Scientist: The target is a bacterial BrnT family toxin: MNLIYNGFEWDKGNTDKSFLKHGVSCEEAEQIFGLDPFIFEDSKHSTLQEKRFIALGETISAKLLFIAFTLRKNLLRIISARPMSQKERTWHENQRKKESF

The starting binder is: QEEEEEKQRIKLIKEMKELRKPTRKELAKLRRALKKGDKKAIEKAEKALKAFAKENFELQRALQ

The two are predicted to dock like this:
Amino acid sequence: MNLIYNGFEWDKGNTDKSFLKHGVSCEEAEQIFGLDPFIFEDSKHSTLQEKRFIALGETISAKLLFIAFTLRKNLLRIISARPMSQKERTWHENQRKKESF
Amino acid sequence: QEEEEEKQRIKLIKEMKELRKPTRKELAKLRRALKKGDKKAIEKAEKALKAFAKENFELQRALQ
């Protein structure tokens, strides 16, 4: 999936949420979107009014993140960012192996 | 006039797509360097990834 957005949407509702809850800074969360993450629609949490997506990606320091986000008027709004679970890390490793070198 | 703006948007999207494979290649290099503890290779890969991420974000901002 090719993701197109003009920037990030941050406000009081999401700026400190992931850091306080999971120790993931806004800067770390933004990094993965510049480093070609895997992106899926999250049909279980999407509504007719607002589609929700999941990104699995790496930071510059190789930290593996799961990020829930939405697009609002072409801005990327991070809903939550946390480290990947073991199952998610295994999936991510397998997908990277499928990419030929 | 409007055709030129559309051609520029198409070009920017193409440039962003072309960054995907080199970025993934450098991520693989970083993972291998971390496994080996190769400090010089880690620094080299991180520098390349910072440059790719910066270019991607600049291209995204140009798409208004």

Where do they meet?

Colleague: The binder's two helices cover the target's Phe33 to Asp36 stretch and reach its Glu58, Ile60 and Arg96, while the binder's tail lies by the target's Leu3 to Tyr5. All structures and outcomes here are model predictions, with nothing measured experimentally.

Scientist: Take the starting design as the reference. Does arginine 32 to methionine enhance binding?

Colleague: No, predicted binding is about the same. Neither residue at this first-helix position makes steady contact with the target, so the charge seems dispensable.

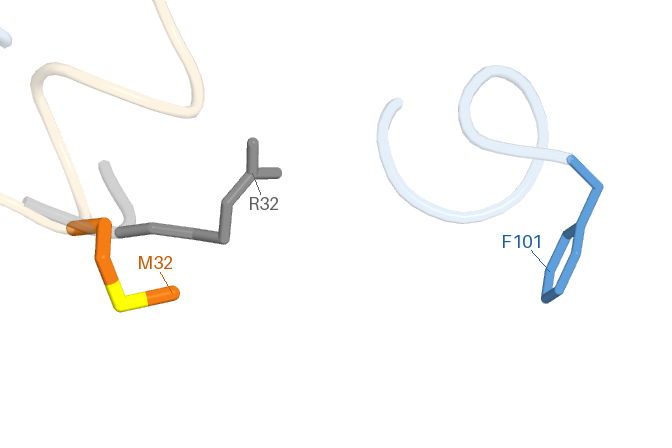
Arginine 32 to methionine near target Phe101, with the old side chain gray, the new one orange and target residues blue. The close-ups each come from a single predicted structure, whose polar contacts are dashed; a bond that most other predictions lack is treated as absent in the text.

Scientist: What's lysine 50 to serine likely to do to binding?

Colleague: Likely next to nothing. Lys50, in the second helix, rests against the target's Ile60, while the shorter serine only grazes it. That contact appears to contribute little.

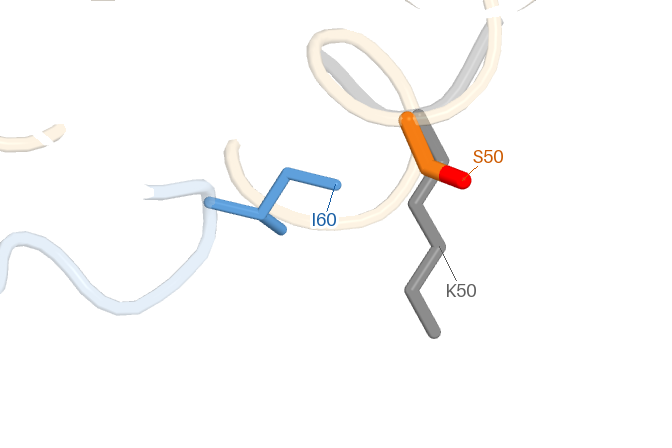
Lysine 50 to serine, with target Ile60.

Scientist: True or false: leucine 63 to serine would cost the binder some binding.

Colleague: True, binding is predicted to fall. Leu63, in the tail, packs against the target's Ile4, and with serine the model cannot place the binder reliably. A small polar group is probably a poor partner for isoleucine.

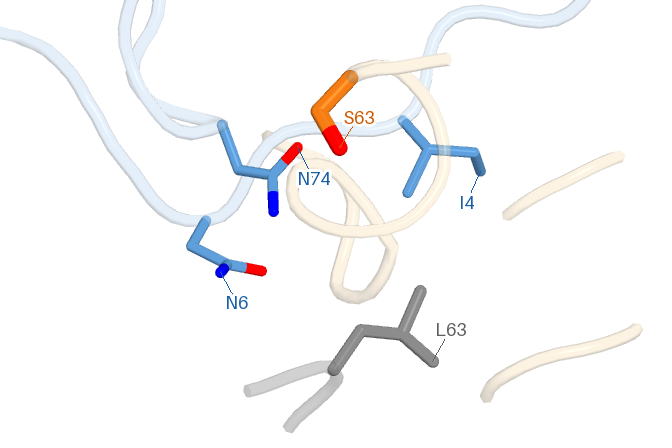
Leucine 63 to serine, overlaid on the reference pose, with target Ile4, Asn6 and Asn74.

Scientist: Identify the impact of lysine 17 to leucine on binding strength.

Colleague: Computed strength decreases. Lys17, in the first helix, merely brushes the target's Asn2, yet the leucine design has no dependable pose. The contacts don't explain why.

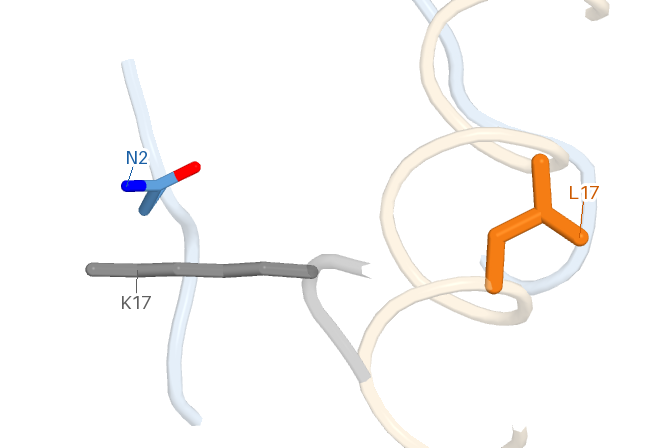
Lysine 17 to leucine, overlaid on the reference pose, with target Asn2.

Scientist: Does arginine 31 to glycine improve binding, or is it a liability?

Colleague: It's a predicted liability. Arg31, in the first helix, forms a salt bridge with the target's Glu58 and lies against its like-charged Arg96. Glycine leaves the pose uncertain, perhaps because it removes the bridge and makes the helix more flexible.

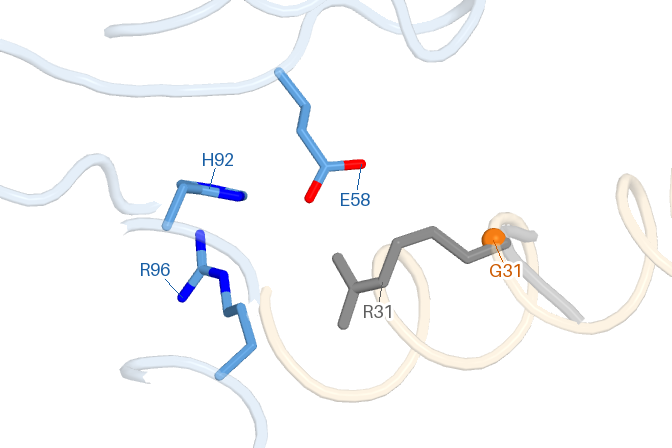
Arginine 31 to glycine, overlaid on the reference pose, with target Glu58, His92 and Arg96.

Scientist: Would glutamate 46 to leucine be a gain or a loss?

Colleague: A loss, in the model. Glu46, in the second helix, leans on the target's Ile60. Leucine might seem a natural partner for isoleucine, but no reliable pose emerges, and the contacts offer no reason.

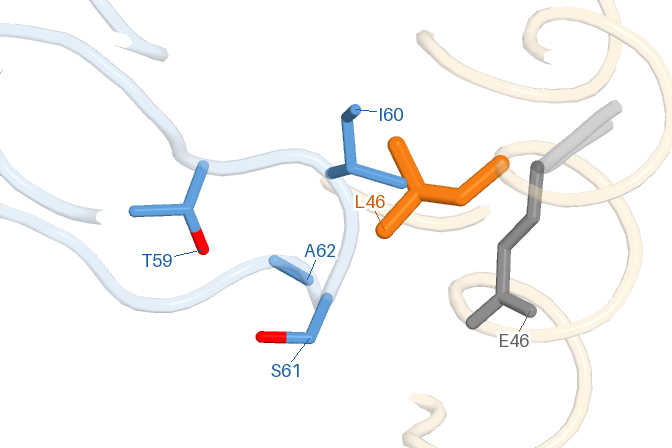
Glutamate 46 to leucine, overlaid on the reference pose, with target Thr59 to Ala62.

Scientist: Does leucine 27 to glutamine enhance binding?

Colleague: Yes, predicted binding improves greatly, and this design becomes the reference. Leu27, in the first helix, presses a hydrocarbon side chain against the target's charged Glu58. Glutamine instead hydrogen-bonds to the backbone of the target's Leu35, so an amide seems better suited to these polar neighbors.

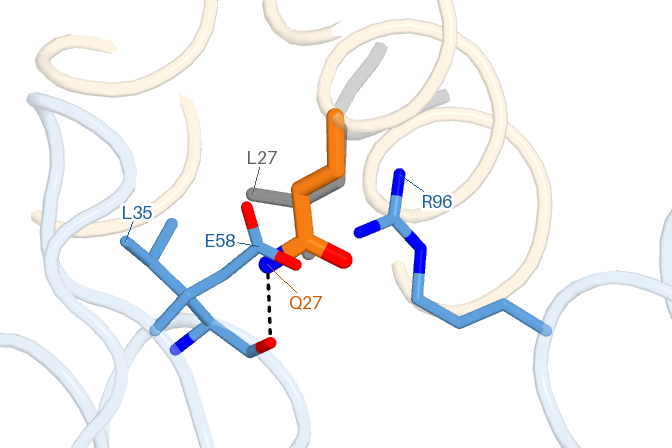
Leucine 27 to glutamine, with target Leu35, Glu58 and Arg96.

Scientist: What's arginine 31 to tyrosine likely to do?

Colleague: Likely diminish binding sharply. In this reference Arg31 lies against the target's Arg96, and although tyrosine removes that clash of charges, the pose becomes unreliable. Like glycine, it cannot pair by charge with the target's nearby Glu58, which may explain both losses.

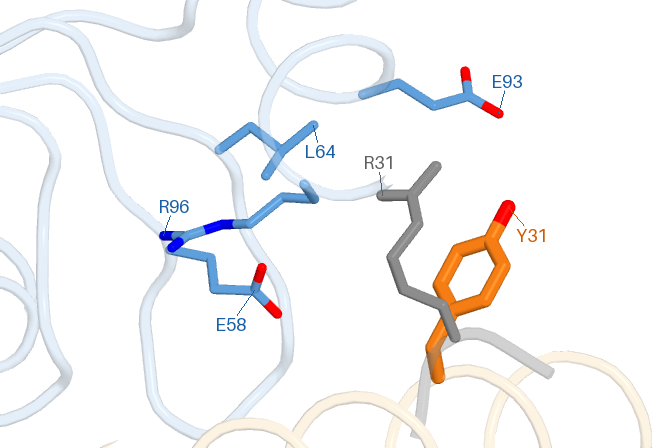
Arginine 31 to tyrosine, with target Glu58, Leu64, Glu93 and Arg96.

Scientist: True or false: arginine 24 to glutamine would cost some binding.

Colleague: False; predicted binding is retained, with no clear gain. Arg24, in the first helix, forms salt bridges with the target's Asp36 and Glu99, bonds to the Asp36 backbone and touches its Phe38. Glutamine hydrogen-bonds to the same acids, so a neutral donor apparently suffices.

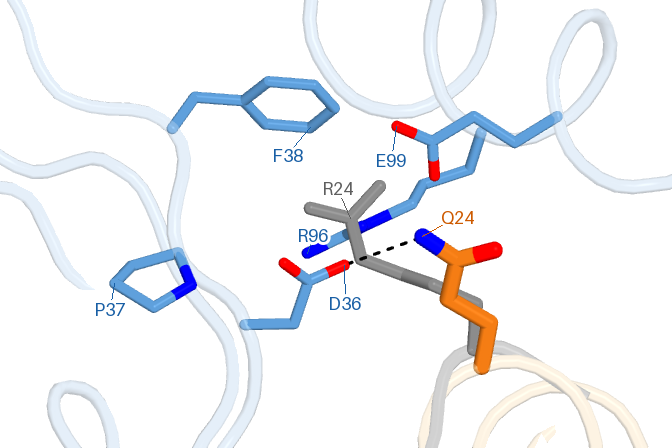
Arginine 24 to glutamine, with target Asp36, Phe38 and Glu99.

Scientist: Identify the impact of threonine 23 to valine.

Colleague: Modelled binding strength increases, making this the reference. Both residues pack from the first helix onto the target's Leu35, but valine replaces a hydroxyl with a methyl, which plausibly suits that greasy neighbor. The binder's Asn56 also gains a hydrogen bond to the backbone of the target's Gly34.

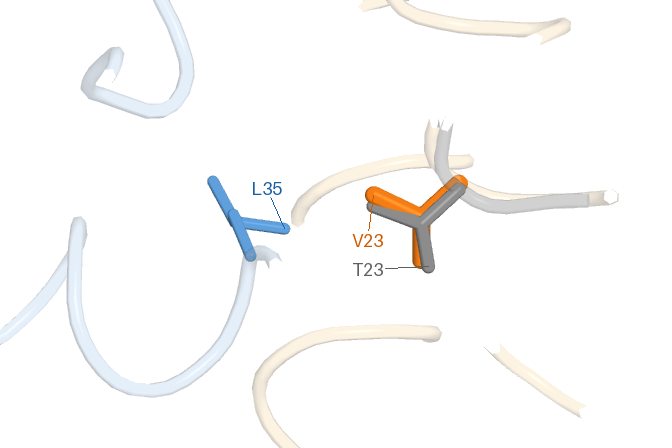
Threonine 23 to valine, with target Leu35.

Scientist: Does glutamine 64 to asparagine improve binding, or is it a liability?

Colleague: Neither; it's predicted to be neutral. Gln64, the binder's last residue, skims the target's Ile4 and Asn6. Asparagine settles against that Asn6 and hydrogen-bonds to the backbone of the target's Tyr5, but contacts at a chain end may be too mobile to matter.

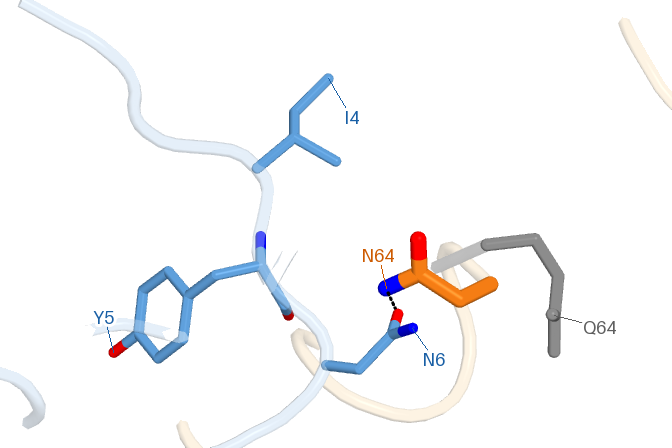
Glutamine 64 to asparagine, with target Ile4, Tyr5 and Asn6.

Scientist: Would alanine 53 to glutamate be a gain or a loss?

Colleague: A large predicted loss. Ala53, in the second helix, fits against the target's Gly34 and Leu35. With glutamate the binder takes a different pose, where the new side chain hydrogen-bonds to the target's Gln31 and touches its Ile60. The original spot probably lacks room for a longer, charged group.

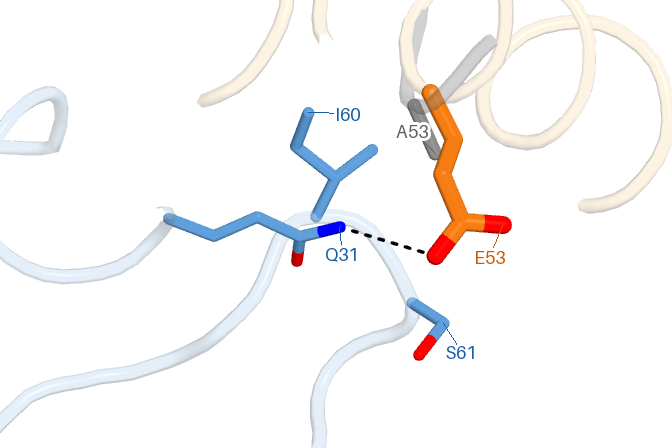
Alanine 53 to glutamate, with the old binder overlaid on the new pose, and target Gln31, Ile60 and Ser61.

Scientist: Does isoleucine 13 to phenylalanine enhance binding?

Colleague: Yes, the model favors it, and it carries forward into the reference. Ile13, in the first helix, hardly reaches the target's Asn2. The larger ring packs against both that residue and the target's Leu3, presumably covering surface that isoleucine leaves open.

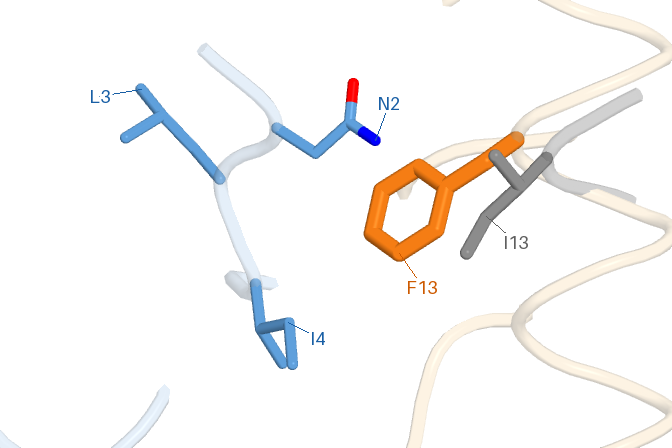
Isoleucine 13 to phenylalanine, with target Asn2, Leu3 and Ile4.

Scientist: What's leucine 49 to asparagine likely to do?

Colleague: Likely diminish binding greatly. Leu49, in the second helix, packs against the target's Leu35, and asparagine yields no trustworthy pose. As position 23 suggests, that target leucine seems to prefer nonpolar company.

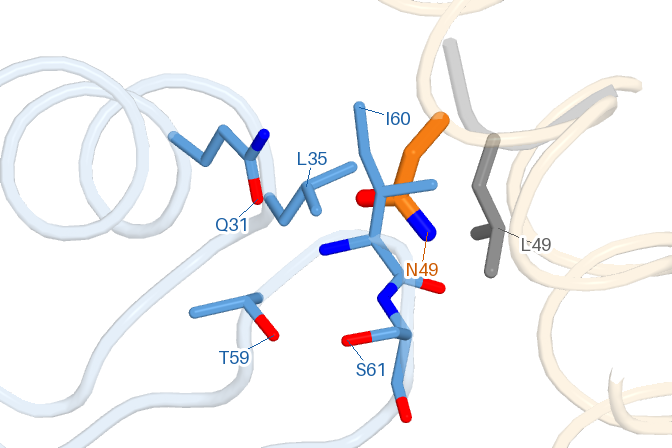
Leucine 49 to asparagine, overlaid on the reference pose, with target Gln31, Leu35 and Ile60.

Scientist: True or false: phenylalanine 57 to tryptophan would cost some binding.

Colleague: True, and the predicted loss is large. Phe57, in the second helix, nestles against the target's Phe8, Phe33 and Gly34, whereas tryptophan rests on its Tyr5 instead. The binder's Asn56 loses its backbone hydrogen bond, and its Arg24 stops packing on the target's Asp36, though its Phe13 gains contact with the target's Ile4. The bigger ring probably doesn't fit the original niche.

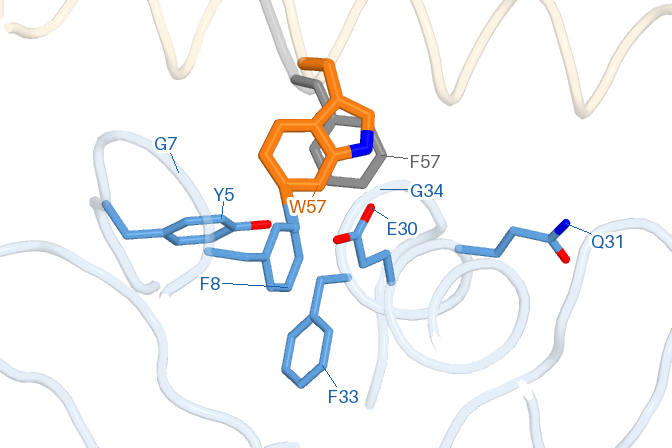
Phenylalanine 57 to tryptophan, with target Tyr5, Phe8, Phe33 and Gly34.

Scientist: Identify the impact of lysine 50 to proline.

Colleague: Predicted strength decreases steeply. Lys50 touches the target's Ile60, while proline leaves the binder without a convincing placement. Since serine is tolerated here, the likely cause is proline disrupting the second helix, as it cannot donate a backbone hydrogen bond.

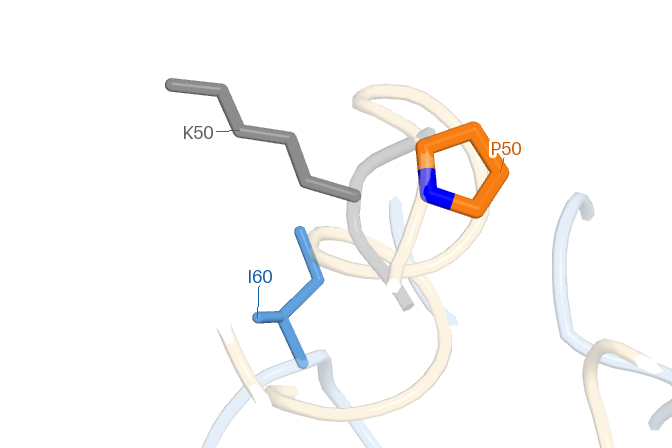
Lysine 50 to proline, overlaid on the reference pose, with target Ile60.

Scientist: Does leucine 63 to valine improve binding, or is it a liability?

Colleague: It's a liability in the predictions. Valine still packs on the target's Ile4, and the binder's Phe13, Gln27 and Leu49 even add contacts, so lost contacts don't explain it. Serine also falls short here, hinting that leucine's length and shape matter.

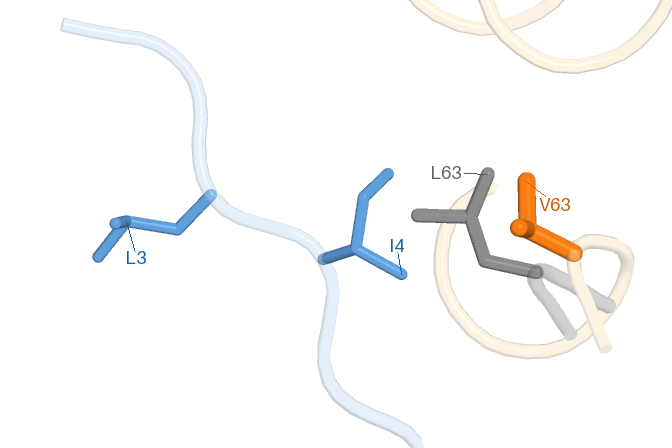
Leucine 63 to valine, with target Leu3 and Ile4.

Scientist: Would glutamine 27 to leucine be a gain or a loss?

Colleague: A large computed loss. In this reference Gln27 only brushes the target's Leu35 and Glu58, while leucine presses against that glutamate again. The binder's Arg24 loses its bond to the target's Asp36 backbone and its Leu63 leaves the target's Ile4, although its Gln64 gains contact with the target's Asn6. Glutamine's advantage may therefore owe more to keeping hydrocarbon away from a charge than to its earlier hydrogen bond.

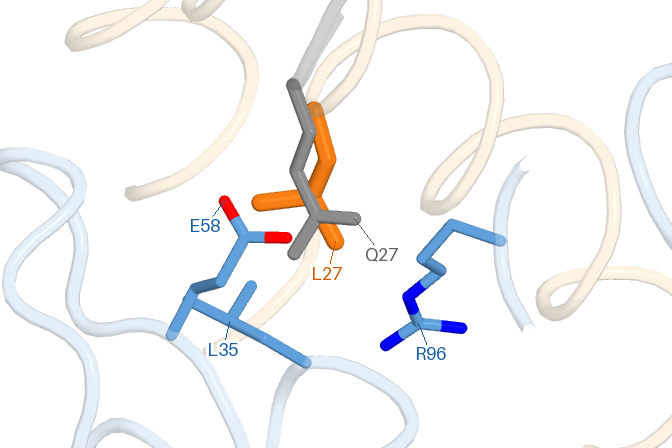
Glutamine 27 to leucine, with target Leu35, Glu58 and Arg96.

Scientist: Which design is best overall?

Colleague: The one combining leucine 27 to glutamine, threonine 23 to valine and isoleucine 13 to phenylalanine. It has a confidently modelled interface and is predicted to bind far better than the start. Its sequence is: QEEEEEKQRIKLFKEMKELRKPVRKEQAKLRRALKKGDKKAIEKAEKALKAFAKENFELQRALQ

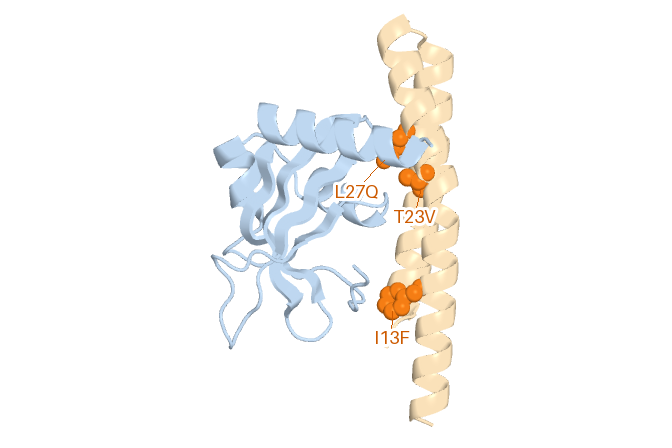
The final complex, with the target pale blue, the binder pale orange and side chains that differ from the start as orange spheres.

Scientist: So what does this target want from a binder?

Colleague: The predictions favor a closely fitted nonpolar center. The binder's Val23 and Leu49 cover the target's Leu35, its small Ala53 sits against the target's Gly34, and its Phe57 meets the target's Phe8 and Phe33. Further along, the binder's Phe13 and Leu63 cover the target's Leu3 and Ile4.

Near the target's acidic residues, they favor polar partners on the binder: glutamine at 27, arginine at 31, and arginine or glutamine at 24. The binder's Asn56 and Gln60 add hydrogen bonds to the target backbone, though neither is varied here.

They disfavor the polar replacements tried at binder positions 49 and 63, valine at 63, glutamate at 53, tryptophan at 57, glycine or tyrosine at 31, proline at 50, and leucine at 17, 27 or 46.